Mutations at the interface of a minibinder designed against YwzG

The starting design was a 64-residue, three-helix minibinder, modelled with its first helix lying across the target, the putative DNA-binding protein YwzG from Euryarchaeota. All structures here were predicted, and every statement about binding rests on a computed assessment of their interfaces, not on measurement.

Target sequence: MSSIFERFEKEMRRGAIQVALMCLLEEEHYGYEITKSLKNSGLKVEEGTLYPLLRRLEKDELLSSRWDTGDSRPRKYYAVTEYGKGVRENWLEFFKSINGSVEEFETNLKNGKGD

Starting design: DPLAEFVSDALELAAFAEDDPDEITPAMLAYARRLYRELNRTKTDTRKLRRAKRMLRDLIRRVQ

A model of the two together, with the target as the first chain:
Amino acid sequence: MSSIFERFEKEMRRGAIQVALMCLLEEEHYGYEITKSLKNSGLKVEEGTLYPLLRRLEKDELLSSRWDTGDSRPRKYYAVTEYGKGVRENWLEFFKSINGSVEEFETNLKNGKGD
Amino acid sequence: DPLAEFVSDALELAAFAEDDPDEITPAMLAYARRLYRELNRTKTDTRKLRRAKRMLRDLIRRVQ
């Protein structure tokens, strides 16, 4: 609807996508699978943004990857590393903490307005 | 959607080639050429598809 909301939504999605990726990649997945999983979960990311992000997470050693060049179609598979799992747990706790804080303010709003 | 997967593969391969050009294998290059042919045969014309075709062309030319 509003272009202002779309801009704010895009900014908020970035953190959620990184946490979601580290959760999704507990099991190994290849690029197109990742795009579909994010879309189905309401966190659609354009490939032009997703693949550089995956590469950055790999450079930070949060993800590992391997190329499968066996048959007719090379595919790059990604998975969270052990280091990434630790960071993921901290991010999940932080994300939940922030959500809890927002819910507290929302509760105050509803109690003040009666709806 | 086969076209959406081709575009996704093209964008991933191009991103990999930008960061790790020395790790491009003959199989990857062969796939890039195949993707380029497939994307050039479609009548669909979107910004994403045009970007994918351009990035593949640049990849193929750079390795030659």

Along binder helix 1, A4, E5 and S8 lay against target Y32, while S8, L11 and E12 met target Y51. Further on, binder F16 rested on target W67, and binder D19 and D20 paired with target R55. From helix 2, binder M28 and Y31 reached target W67, R73 and P74, and from helix 3, binder K48 paired with target E46 and E47. Each trial was compared with the parent sequence, meaning the best design up to that point. Mutations always refer to the binder.

(1) The first trial was D20->H, in the loop after helix 1, where the aspartate formed a salt bridge with target R55. Computed binding went down, and the parent sequence was kept. The histidine made no lasting contact with the target. Binder S8 also lost its packing on target E47, although binder D1 and E5 gained hydrogen bonds to target Y32 and Y30, respectively. A largely neutral histidine cannot offer an arginine the charge that a carboxylate does, which probably accounted for the decline.

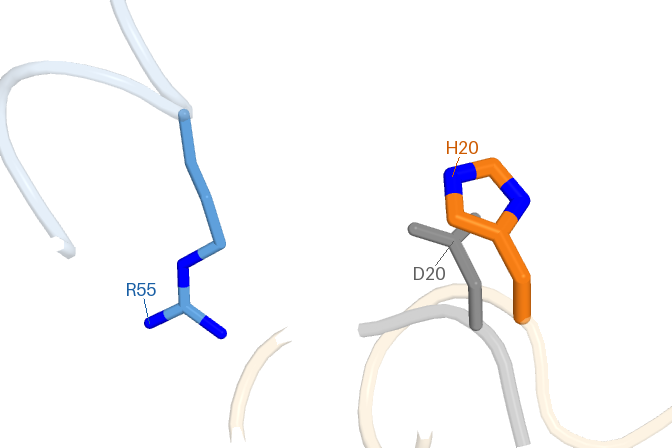
D20->H near target R55, with the old side chain in gray, the new one in orange and target residues in blue. Each close-up shows one of several predicted models, with close polar atoms joined by dashes; a bond that most other predictions lack is treated as absent in the text.

(2) E12->I replaced a helix 1 glutamate that lay against target Y51 and hydrogen-bonded to target Y78. The mutation was predicted to impair binding severely and was discarded. Isoleucine still touched target Y51 and reached target G31, and binder E5 gained a hydrogen bond to target Y30, but the bond to Y78 was gone. Hydrophobic contact was apparently a poor substitute for a long side chain able to accept a hydrogen bond from the tyrosine hydroxyl.

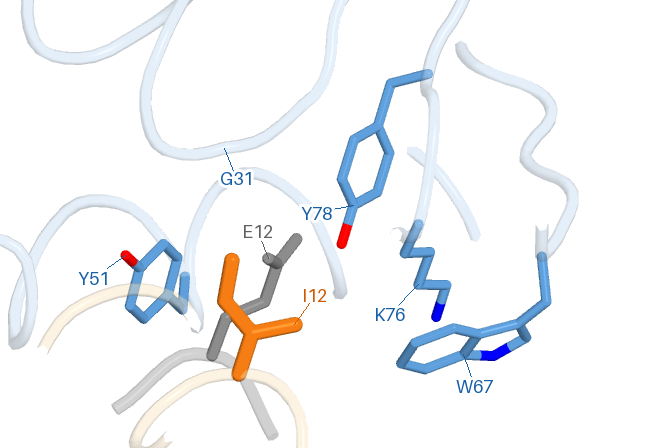
E12->I with target G31, Y51, W67, K76 and Y78.

(3) Near the start of helix 1, E5->M exchanged a glutamate that packed against target Y32 and formed salt bridges with target R73 and R75. By the model, the variant was more likely to bind, and it became the parent sequence. Methionine gave up the salt bridges and lay against both Y32 and R73 of the target. The backbone of binder D1 gained a hydrogen bond to target Y32, while binder D19 stopped packing on target R55. Exposed salt bridges often contribute little, and a flexible nonpolar chain may have fitted better between the aromatic ring and the arginine.

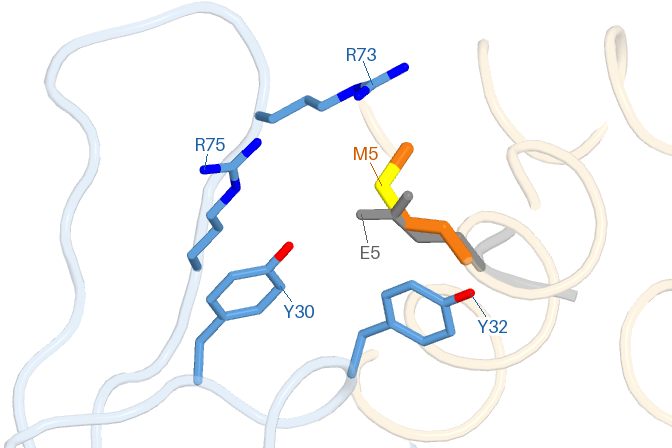
E5->M with target Y30, Y32, R73 and R75.

(4) M5->Y changed the same position again, removing the methionine that rested on target Y32 and R73. Computed binding fell sharply, so methionine stayed. Tyrosine kept that packing and added hydrogen bonds to target R73 and R75, but the backbone bond from binder D1 to target Y32 disappeared. The rigid ring may have displaced the binder's N-terminus. Both glutamate and tyrosine made polar contacts with the arginines and fared worse than methionine, suggesting that fit mattered more here.

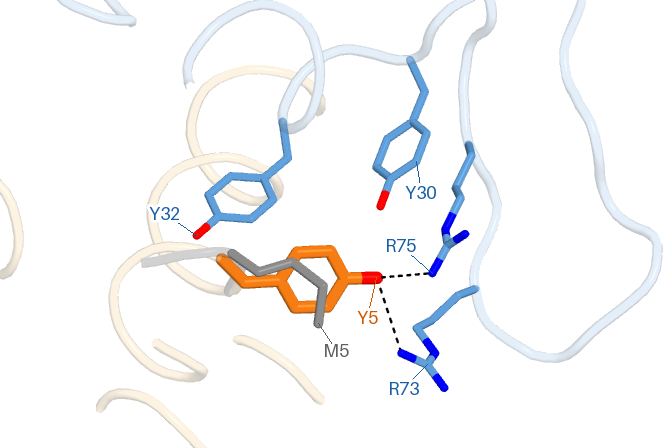
M5->Y with target Y30, Y32, R73 and R75.

(5) In helix 2, M28->Q altered a residue that packed against target W67 and P74. The model made this variant far less likely to bind, and it was dropped. Glutamine only grazed those residues. Although it is close to methionine in length, its amide favors water or hydrogen-bond partners and was presumably ill suited to the nonpolar faces of tryptophan and proline.

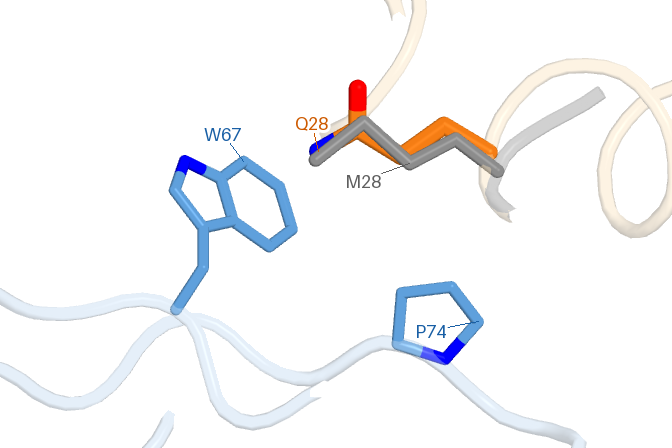
M28->Q with target W67 and P74.

(6) This trial combined D9->L + E12->A in helix 1. Binder D9 had only brushed target Y30 and Y32, whereas E12 packed on target Y51 and hydrogen-bonded to target Y78. Together the mutations were predicted to impair binding greatly, and neither was retained. The variant could not be placed reliably on the target, so no new contacts could be read. Alanine cannot make the bond to Y78, a plausible cause in light of trial 2, but the two mutations' effects could not be separated.

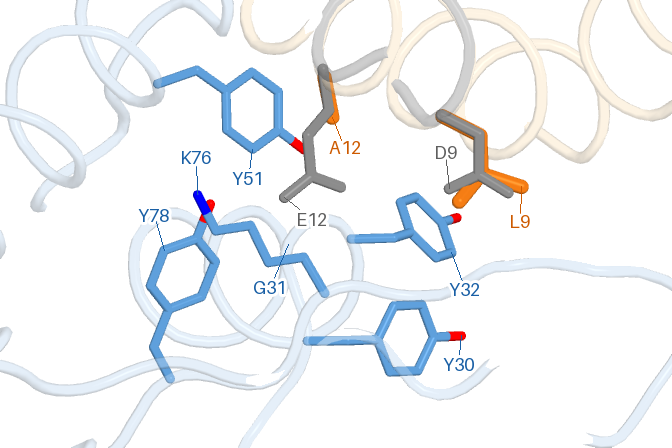
D9->L + E12->A, overlaid on the parent's pose, with target Y30, G31, Y32, Y51, K76 and Y78.

(7) Y31->F removed the hydroxyl from a helix 2 tyrosine that lay against target R73 and P74. A large drop in computed binding followed, and the tyrosine was kept. Phenylalanine packed against the same residues, so the contacts did not explain the result. The hydroxyl had bonded to target R73 in the starting design and may still have mattered, although that bond was not seen in this parent sequence.

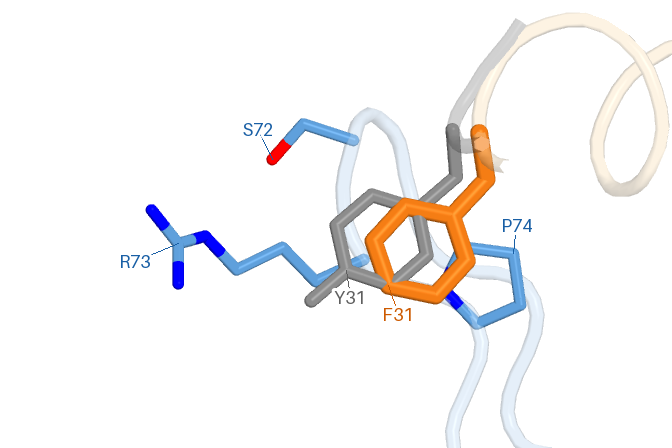
Y31->F with target S72, R73 and P74.

(8) D9->G took away the helix 1 side chain that lightly touched target Y30 and Y32. The variant was much less likely to bind, by the model, and was set aside. Glycine had no persistent contact with the target, but so small a loss hardly explained the outcome. Glycine tends to destabilize helices, and the mutation also removed a negative charge from the neighborhood of target R73. Either might have contributed.

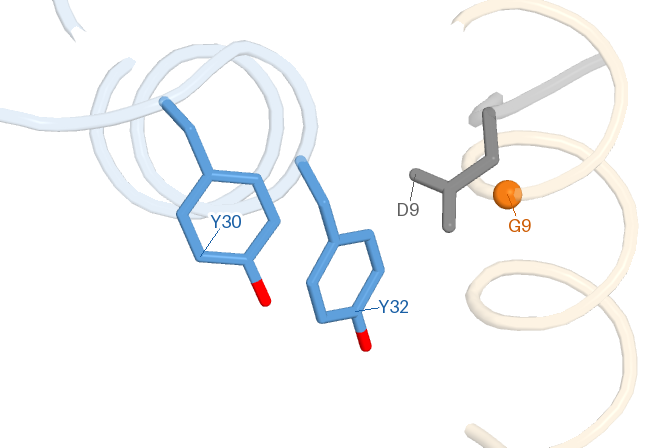
D9->G with target Y30 and Y32.

(9) F6->Y added a hydroxyl to a helix 1 residue in marginal contact with target R73. Computed binding was essentially unchanged, and the parent sequence stood. The new tyrosine did not engage the target consistently, though binder Y31 regained its hydrogen bond to target R73. Position 6 seemed peripheral enough to accept either ring.

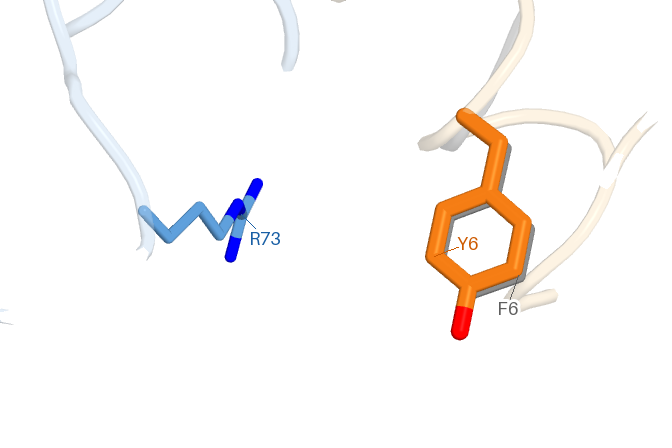
F6->Y with target R73.

(10) A27->F enlarged a helix 2 residue that had just reached target P74. This was predicted to impair binding substantially, so alanine remained. The phenylalanine packed against target T69 and P74, while at the other end of the interface the backbone of binder D1 lost its hydrogen bond to target Y32. Accommodating the ring may have shifted the whole binder, at a cost greater than the local gain.

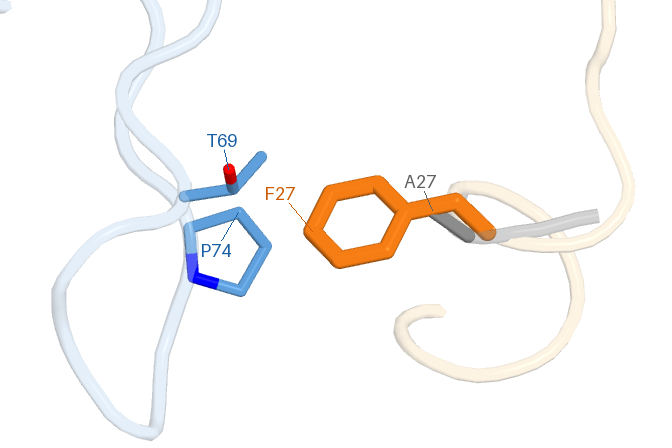
A27->F, with the old binder overlaid on the new pose, beside target T69 and P74.

(11) S8->V replaced a helix 1 serine that sat against target Y32 and E47 and hydrogen-bonded to target Y51. Computed binding went down steeply, and the mutation was rejected. No dependable pose was obtained. Valine lacks the hydroxyl and adds a branch close to the backbone, so it probably both removed the bond and crowded a tight site.

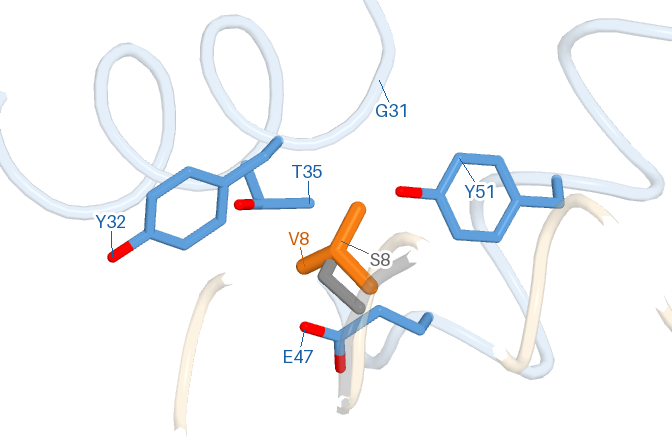
S8->V, overlaid on the parent's pose, with target G31, Y32, T35, E47 and Y51.

(12) L11->F changed a helix 1 leucine that, in this parent sequence, packed against target E47. The mutation was predicted to improve binding and was carried forward alongside M5. Phenylalanine spread across target E47, G48 and Y51. Elsewhere, binder L13 came to rest on target W67, and binder D19 recovered its packing on target R55 and gained a salt bridge with target K59. Because glycine has no side chain, target G48 likely left room for a flat ring, which may have seated the rest of the helix more closely.

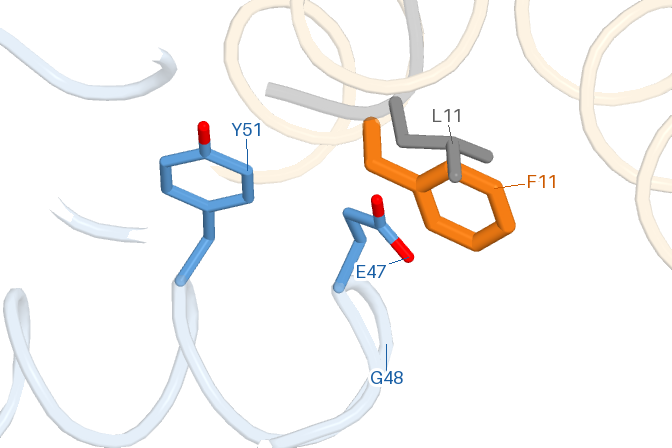
L11->F with target E47, G48 and Y51.

(13) Y31->F was next made in the parent sequence containing F11, where the tyrosine both packed on target R73 and P74 and hydrogen-bonded to R73. By the model, the variant was less likely to bind, and it was not adopted. The ring kept its packing but lost the hydrogen bond, and binder L13 no longer lay against target W67. With trial 7, this pointed to a useful role for the hydroxyl, although the size of the penalty depended on the background.

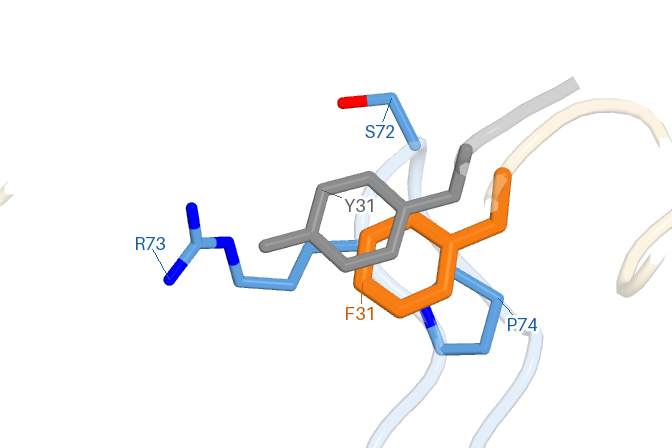
Y31->F with target S72, R73 and P74.

(14) L13->I + Y31->F paired that mutation with one at the helix 1 leucine resting on target W67. Binder Y31, as before, packed on target R73 and P74 and bonded to R73. Computed binding dropped heavily, leaving the parent sequence in place. Isoleucine made no stable target contact, and phenylalanine again retained only the packing. The decline exceeded that of Y31->F alone, suggesting an added cost from L13->I. Since the W67 contact had also vanished in trial 13, the cause may have been the poorer fit of a beta-branched residue in the helix.

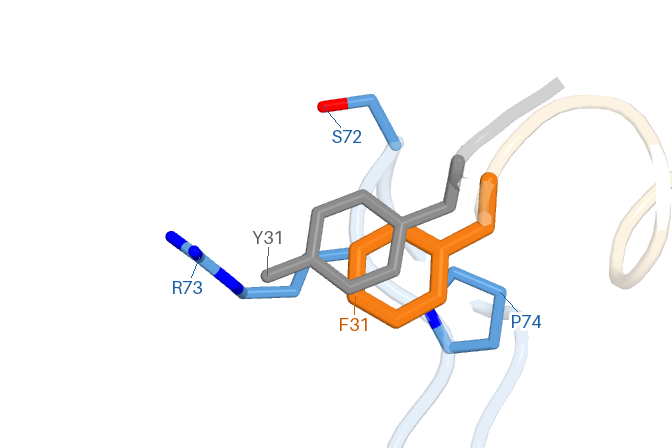
The Y31->F mutation of this pair, with target S72, R73 and P74.

(15) D1->S + A15->D changed the N-terminal residue, which barely reached target Y32, and a helix 1 alanine that just touched target Y51. Computed binding went up, and both mutations entered the parent sequence. Binder D15 packed against target Y51 and P52 and formed a salt bridge with target R55, while the backbone of binder S1 hydrogen-bonded to target Y32. Binder L13 lost its packing on target W67, and binder R34 its bond to the backbone of target S72. A further carboxylate beside R55 offered a plausible explanation, especially as D1 had sometimes made the same backbone bond as S1, but neither mutation was tested alone.

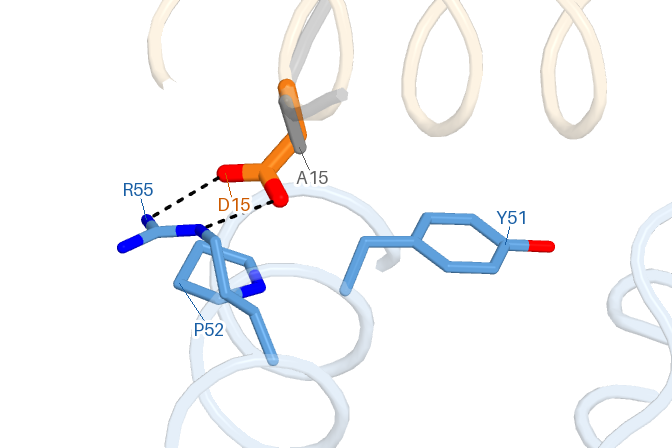
The A15->D mutation of this pair, with target Y51, P52 and R55.

(16) A4->I + K48->Y altered helices 1 and 3 together. Binder A4 lay against target Y32. Binder K48 formed salt bridges with target E46 and E47 and packed on the latter, while also sitting near the like charge of target K44. The pair was predicted to impair binding severely and was discarded. The model found no convincing placement for the variant. Isoleucine may have crowded Y32, or tyrosine may have forfeited needed charge pairing, and the trial could not distinguish these possibilities.

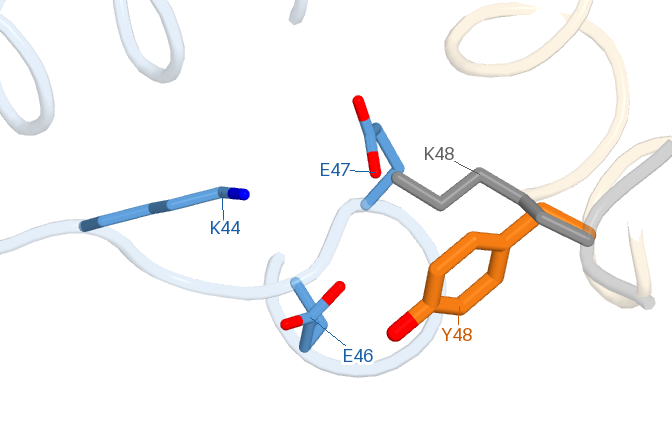
The K48->Y mutation of this pair, with target K44, E46 and E47.

The best design overall was that of trial 15, carrying D1->S + E5->M + L11->F + A15->D. It was far more likely to bind than the starting design, by the model, and its interface was predicted with confidence. In this complex, binder D9 also formed a salt bridge with target R73.

Final design: SPLAMFVSDAFELADFAEDDPDEITPAMLAYARRLYRELNRTKTDTRKLRRAKRMLRDLIRRVQ

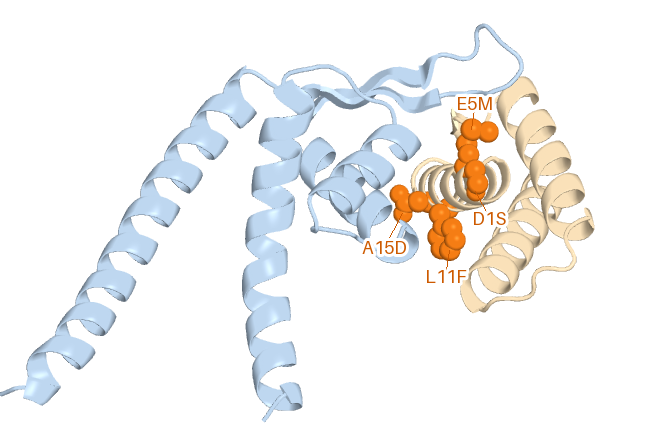
The whole final complex, with the target in pale blue, the binder in pale orange and side chains that differ from the start as orange spheres.

For this target, the predictions favored an interface carried mainly by binder helix 1. It did best with flexible, nonpolar methionine at position 5 against target Y32 and R73, a small hydroxyl side chain at 8 for target Y51, an aromatic ring at 11 over target G48, and glutamate at 12 for target Y78. Acidic residues at binder positions 15, 19 and 20 suited the basic patch around target R55 and K59, and aspartate was best left at 9. On helix 2, the predictions preferred methionine at 28 against target W67 and P74, and tyrosine at 31 beside target R73. Binder A4, F16 and K48 also held contacts, but their individual importance was not established.

The predictions disfavored large rings at binder positions 5 and 27, beta-branched residues at 8, 12 and probably 13, glycine at 9, a polar amide at 28, and loss of the charge at 20 or the hydroxyl at 31. Added bulk was favored where the target appeared to leave room, as over G48, and new contacts alone were no guarantee of better computed binding.